A binder for this site on triose-phosphate isomerase from Bacillota has to cover nonpolar side chains while accommodating the charged and polar groups scattered among them. Across the site's helices and loops, leucine, valine and alanine lie beside acids, bases and serines, and burying a polar group usually costs energy unless it finds a partner.

Target sequence: MAEKRVIKPPFFEIGPKSYLYGDDILELAMAADKASEKYGVNIIFTTPVVDIRRVKENTKNIFVFAPHMDPIPVGRGLADILPESLVAAGAEGVMLNHCEKPLTFEVLEKTIERANEVGLTTIVCADSLADAAKIATLNPDIIVAEPSELIGTGVSVGKEYVEAATRSVKDVNEDILVLTAAGIANGDDVYNTIIAGADATGSSSGVAKAKDRAAMVDEMISAVRRAWDERNK

Starting minibinder, 74 residues: MTLKQQIHVLKVDIEHLSIMIAAAEREIQKLKRAGLPGSKNGRQVVALVARLRAEQQAVGRELEAVKREYEASQ

Every structure and every effect on binding described here is computed, and none is measured. The starting binder meets the target mainly through its first helix, with some help from its second. Each mutant is made from the running best, initially the starting design, and compared with it. All target residues mentioned are numbered above 100, so lower numbers belong to the binder.

## Mutant 1: position 9

The swap p.Val9Ala gives a far poorer predicted binder. Val9, in the first helix, rests against the target's Ala130, Ala133 and Lys134, whereas the alanine mutant has no reliably modelled binding arrangement. Valine's methyl groups probably fill space that alanine cannot reach.

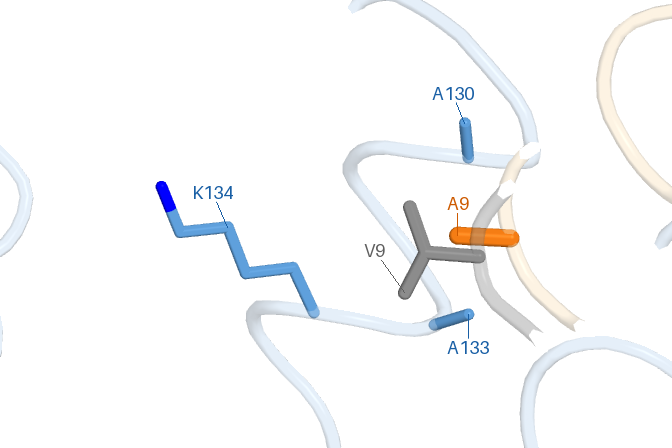
The p.Val9Ala swap, with the old side chain in gray, the new one in orange, and target residues Ala130, Ala133 and Lys134 in blue. Here and below, any dashes link polar atoms that lie close in one sampled model; only those that persist from model to model count as bonds in the text.

## Mutant 2: position 16

The change p.His16Trp is computed to be unfavorable. Midway along the first helix, histidine lies against the target's Ser128 and Leu129. Tryptophan gives up Ser128, keeps Leu129 and reaches Pro147, Val157 and Tyr161. Although the binder makes new contacts elsewhere, its Ile19 loses Tyr161, and Met20 loses Pro147 and Tyr161. The bulky ring seems to take surface from its own neighbors.

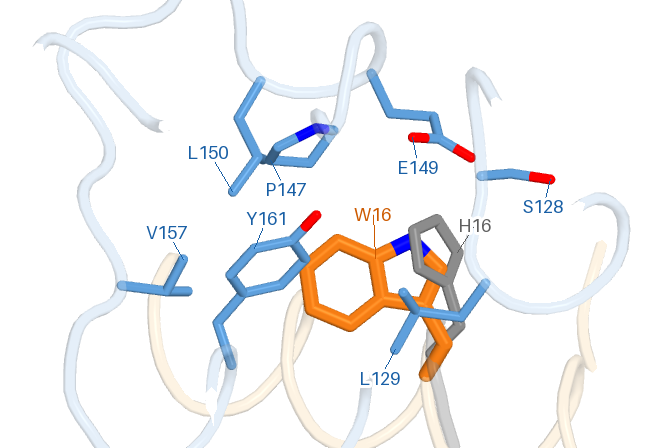
The p.His16Trp swap among target residues including Ser128, Leu129, Pro147, Val157 and Tyr161.

## Mutant 3: position 31

With p.Leu31Phe, the design is a poorer predicted binder. Neither side chain, late in the first helix, keeps a consistent contact with the target, yet the binder's Ala24 loses touch with Val155. The effect may be indirect, perhaps through a shift in how the helix sits.

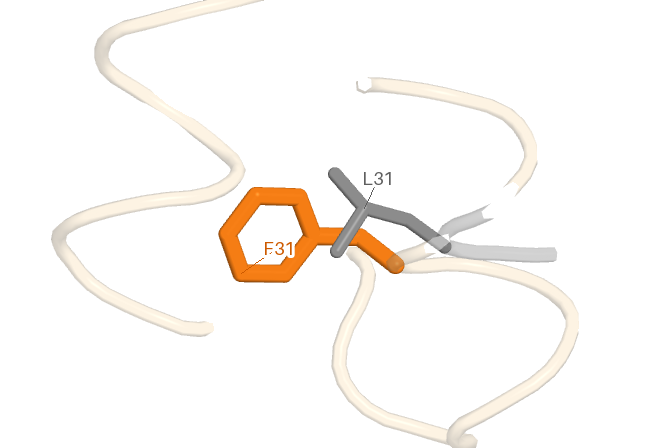
The p.Leu31Phe swap, with no target residue near enough to be drawn.

## Mutant 4: position 16

The p.His16Tyr mutant is a better predicted binder and becomes the running best. Tyrosine keeps histidine's contacts with Ser128 and Leu129, adds Pro147 and Tyr161, and hydrogen-bonds to the target backbone at Asp127. Meanwhile, the binder's Met20 trades Pro147 and Tyr161 for Glu149.

Tryptophan also reaches more surface and causes the same trade, so reach alone is unlikely to explain the gain. Tyrosine's likely advantage is a ring of suitable size with a hydroxyl that finds a partner.

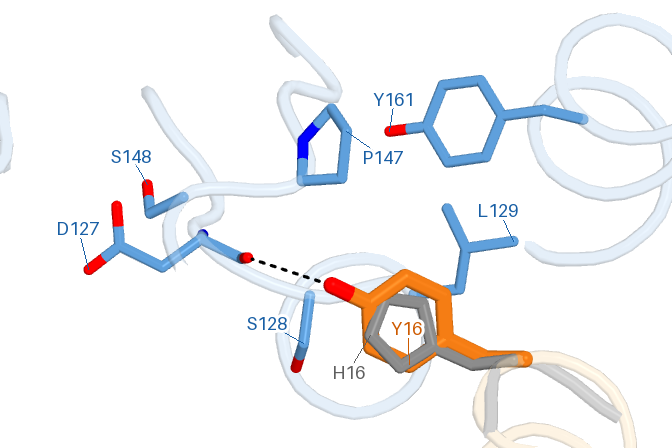
The p.His16Tyr swap with target residues Asp127, Ser128, Leu129, Pro147, Ser148 and Tyr161.

## Mutant 5: position 19

Shortening a first-helix side chain with p.Ile19Val is computed to be unfavorable. Both residues touch the target's Glu160 and Tyr161, and the binder's Glu15 even gains a contact with Ala164. The contacts do not explain the result, though valine, one carbon smaller, may fit less snugly.

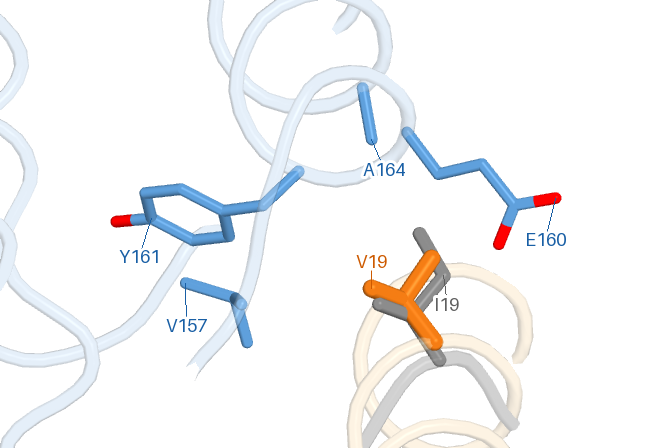
The p.Ile19Val swap beside target residues Val157, Glu160, Tyr161 and Ala164.

## Mutant 6: position 20

A far poorer predicted binder results from p.Met20Gln. In the running best, this first-helix methionine leans on the target's Glu149 and Leu150, but the mutant cannot be placed on the target with confidence. Glutamine has a similar length and ends in a polar amide, which suggests that the position needs nonpolar character.

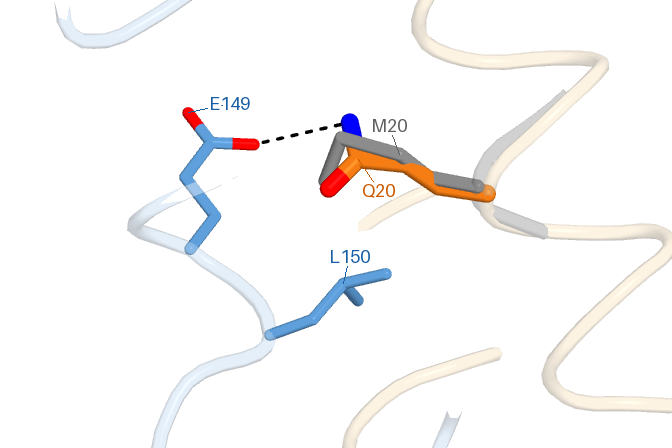
The p.Met20Gln swap next to target residues Glu149 and Leu150.

## Mutant 7: position 19

The swap p.Ile19Lys is computed to be strongly unfavorable. Isoleucine sits against Glu160 and Tyr161, and with lysine no dependable model of the complex emerges. A nearby target glutamate might seem to invite a positive charge, but glutamate also has a hydrocarbon stem to pack against. Taken with the valine result, this points to a need for sufficient nonpolar bulk.

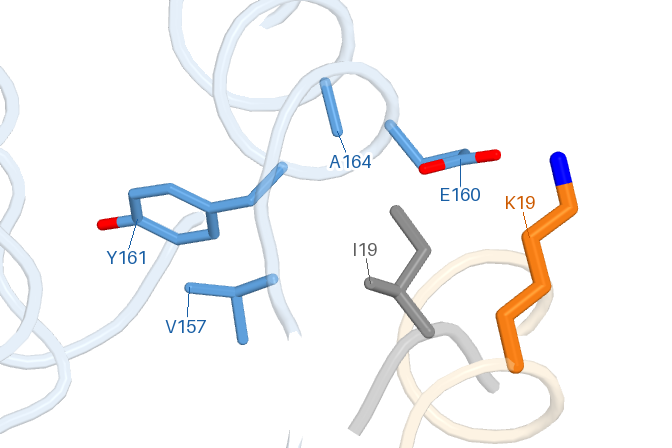
The p.Ile19Lys swap with target residues Val157, Glu160, Tyr161 and Ala164.

## Mutant 8: position 26

Predicted binding is essentially unchanged by p.Arg26Leu, and the swap is not kept. Arginine, on the first helix, only grazes the target's Ser156, and leucine makes no lasting contact. A side chain so peripheral apparently contributes little, charged or not.

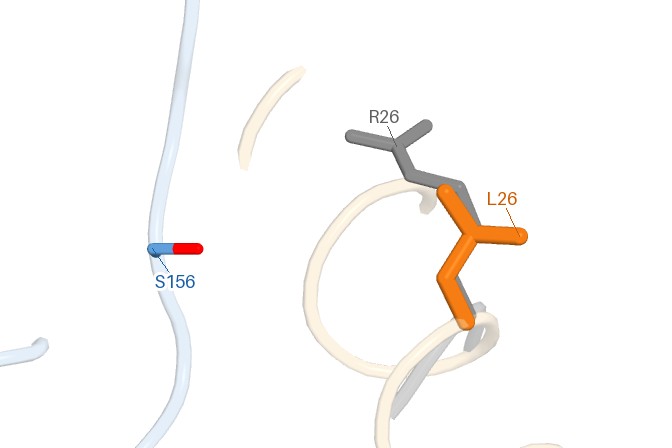
The p.Arg26Leu swap near target residue Ser156.

## Mutant 9: position 20

The swap p.Met20Leu is computed to be favorable and joins Tyr16 in the running best. Leucine touches Glu149 and Leu150 just as methionine does, while the binder's Tyr16 gains a hydrogen bond to Glu149. Leucine preserves the nonpolar character that glutamine removes, and it is less flexible than methionine. It may therefore settle this part of the interface in a way that helps the tyrosine one turn away.

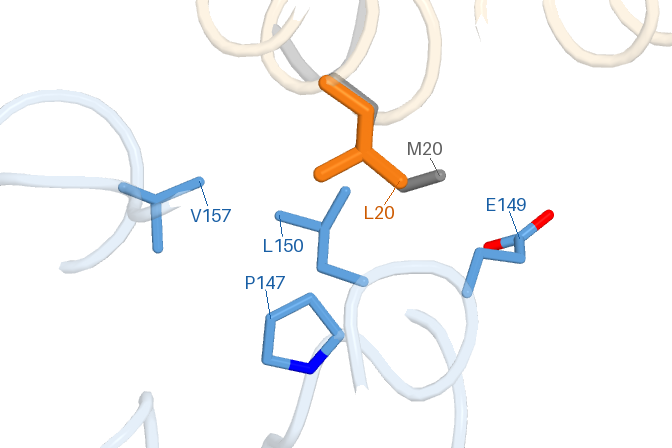
The p.Met20Leu swap among target residues Pro147, Glu149, Leu150 and Val157.

## Mutant 10: position 16

Introducing p.Tyr16Glu makes a poorer predicted binder. Glutamate still touches Ser128, Leu129 and Tyr161, and it hydrogen-bonds to the backbone of Leu129. However, the hydrogen bonds to Asp127 and Glu149 disappear along with the Pro147 contact, and the binder's Val12 loses Ala133. The new bond probably cannot repay these losses, especially with a negative charge brought near the target's acids.

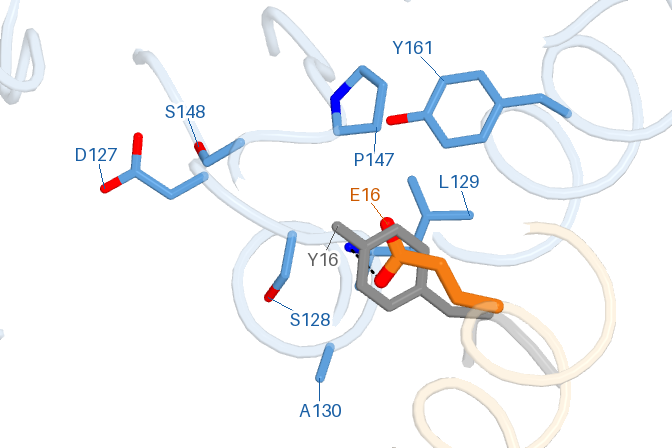
The p.Tyr16Glu swap with target residues including Asp127, Ser128, Leu129, Pro147 and Tyr161.

## Mutant 11: position 8

With p.His8Phe, the design is a better predicted binder, so the running best now carries Phe8, Tyr16 and Leu20. Histidine, early in the first helix, only brushes the target's Ala133, Ser168, Asp171 and Val172. Phenylalanine settles against Ala133, Asp171 and Val172. Its larger, nonpolar ring plausibly suits the alanine and valine better, turning a loose approach into firm packing.

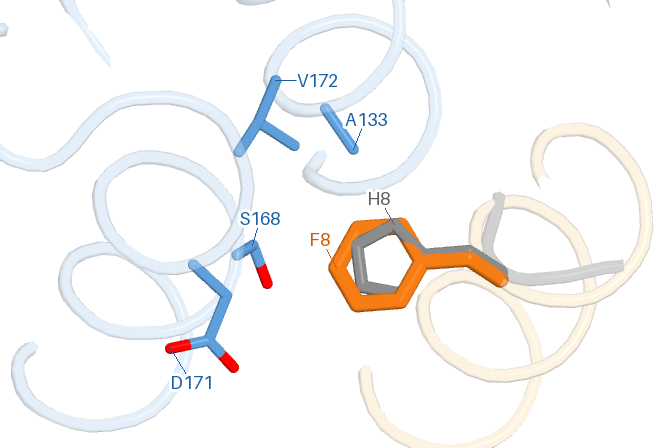
The p.His8Phe swap beside target residues Ala133, Ser168, Asp171 and Val172.

## Mutant 12: position 16

The change p.Tyr16Trp is computed to be highly unfavorable. Tryptophan retains the packing against Ser128, Leu129, Pro147 and Tyr161 but lacks the hydrogen bonds to the Asp127 backbone and Glu149. The binder's Val12 also loses Ser168. Tryptophan has now fallen short of both histidine and tyrosine, suggesting that fit and the placement of polar groups matter more here than aromatic area.

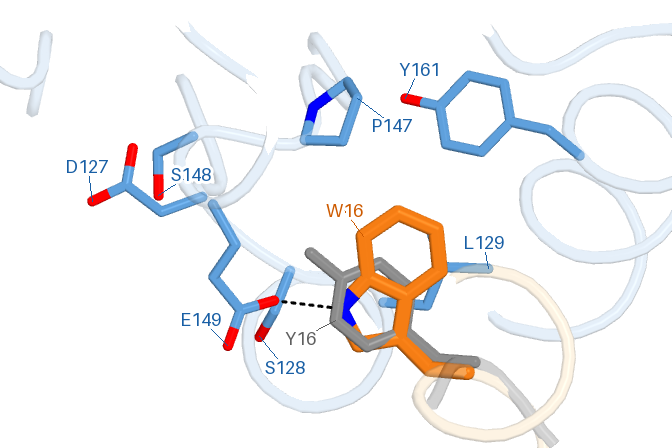
The p.Tyr16Trp swap among target residues including Asp127, Leu129, Pro147, Glu149 and Tyr161.

## Mutant 13: position 12

The p.Val12Leu mutant is a much poorer predicted binder. Valine, on the first helix, contacts the target's Leu129 and Ser168, while leucine contacts Leu129 and Ala130. Binder residues 15, 20 and 23 pick up new contacts, but Phe8 loses its hold on Ala133, Asp171 and Val172. The longer side chain may tilt the helix and lift the phenylalanine away.

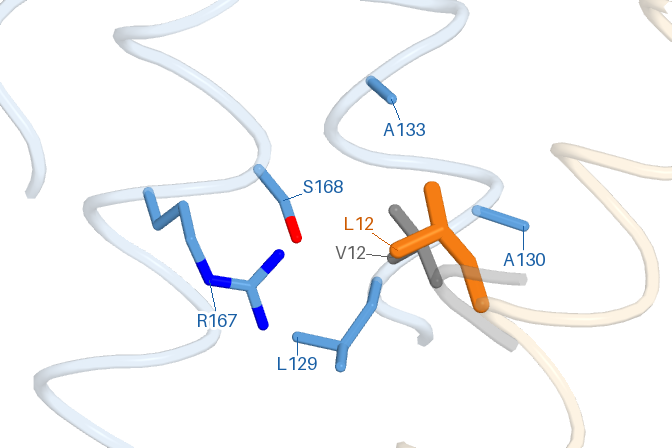
The p.Val12Leu swap with target residues Leu129, Ala130, Ala133, Arg167 and Ser168.

## Mutant 14: position 23

The swap p.Ala23Arg is computed to be very unfavorable. This first-helix alanine lies just within reach of the target's Val155, Ser156 and Val157, and with arginine the binder's placement becomes uncertain. Light contact need not mean spare room: the target loop may pass too close to admit a long, charged side chain.

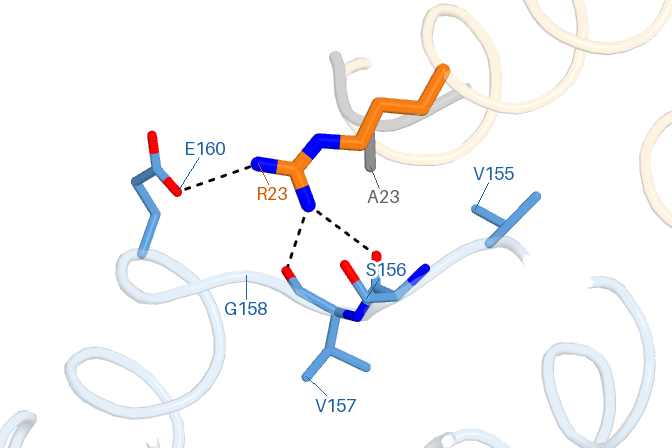
The p.Ala23Arg swap facing target residues Val155, Ser156, Val157, Gly158 and Glu160.

## Mutant 15: position 13

The change p.Asp13Asn is computed to be roughly neutral, leaving the running best as it is. Both side chains rest against the target's Ala130 from the first helix. They are similar in shape, so the negative charge seems to matter little.

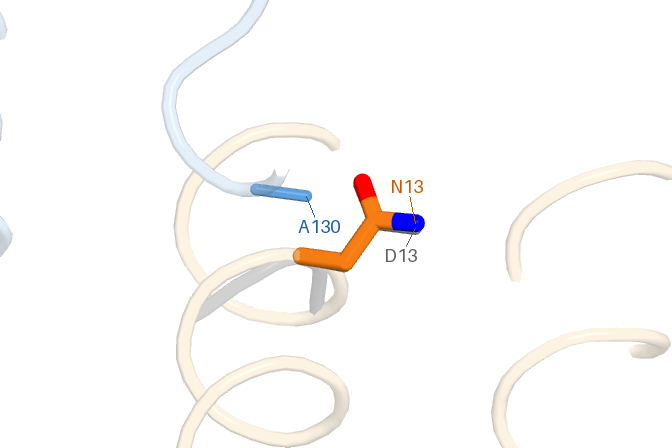
The p.Asp13Asn swap next to target residue Ala130.

## The resulting design

The best design overall is p.His8Phe + p.His16Tyr + p.Met20Leu, a far better predicted binder than the start, with a confidently modelled interface.

Final sequence: MTLKQQIFVLKVDIEYLSILIAAAEREIQKLKRAGLPGSKNGRQVVALVARLRAEQQAVGRELEAVKREYEASQ

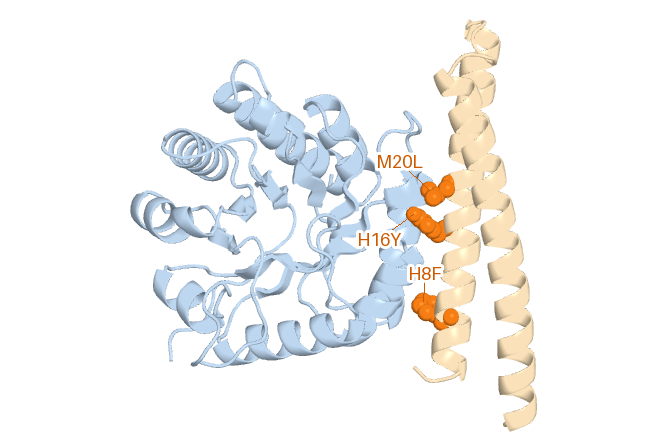
The whole final complex, with the target in pale blue, the binder in pale orange, and the side chains that differ from the start as orange spheres.

The predictions favor a first helix whose contact face is largely nonpolar and closely sized to the target. At its center they favor tyrosine at binder position 16, which packs against Leu129, Pro147 and Tyr161 while hydrogen-bonding to Glu149 and the Asp127 backbone. Around it, the preferred residues among those tried are phenylalanine at 8, valine at 9 and 12, isoleucine at 19, leucine at 20 and a small alanine at 23.

The final model also has salt bridges from binder Glu15 to Arg167 and from binder Arg51 to Glu149, and the second helix helps cover the target's Thr153 and Val155. No swap tests these contacts directly. Positions 13 and 26 each tolerate the one swap tried.

The predictions disfavor shrinking the side chains at 9 or 19, adding bulk at 12, 23 or even the outlying 31, and placing a charge at 19 or a polar amide at 20. At position 16, they disfavor trading tyrosine's combination of packing and hydrogen bonding for either a larger ring or an acid.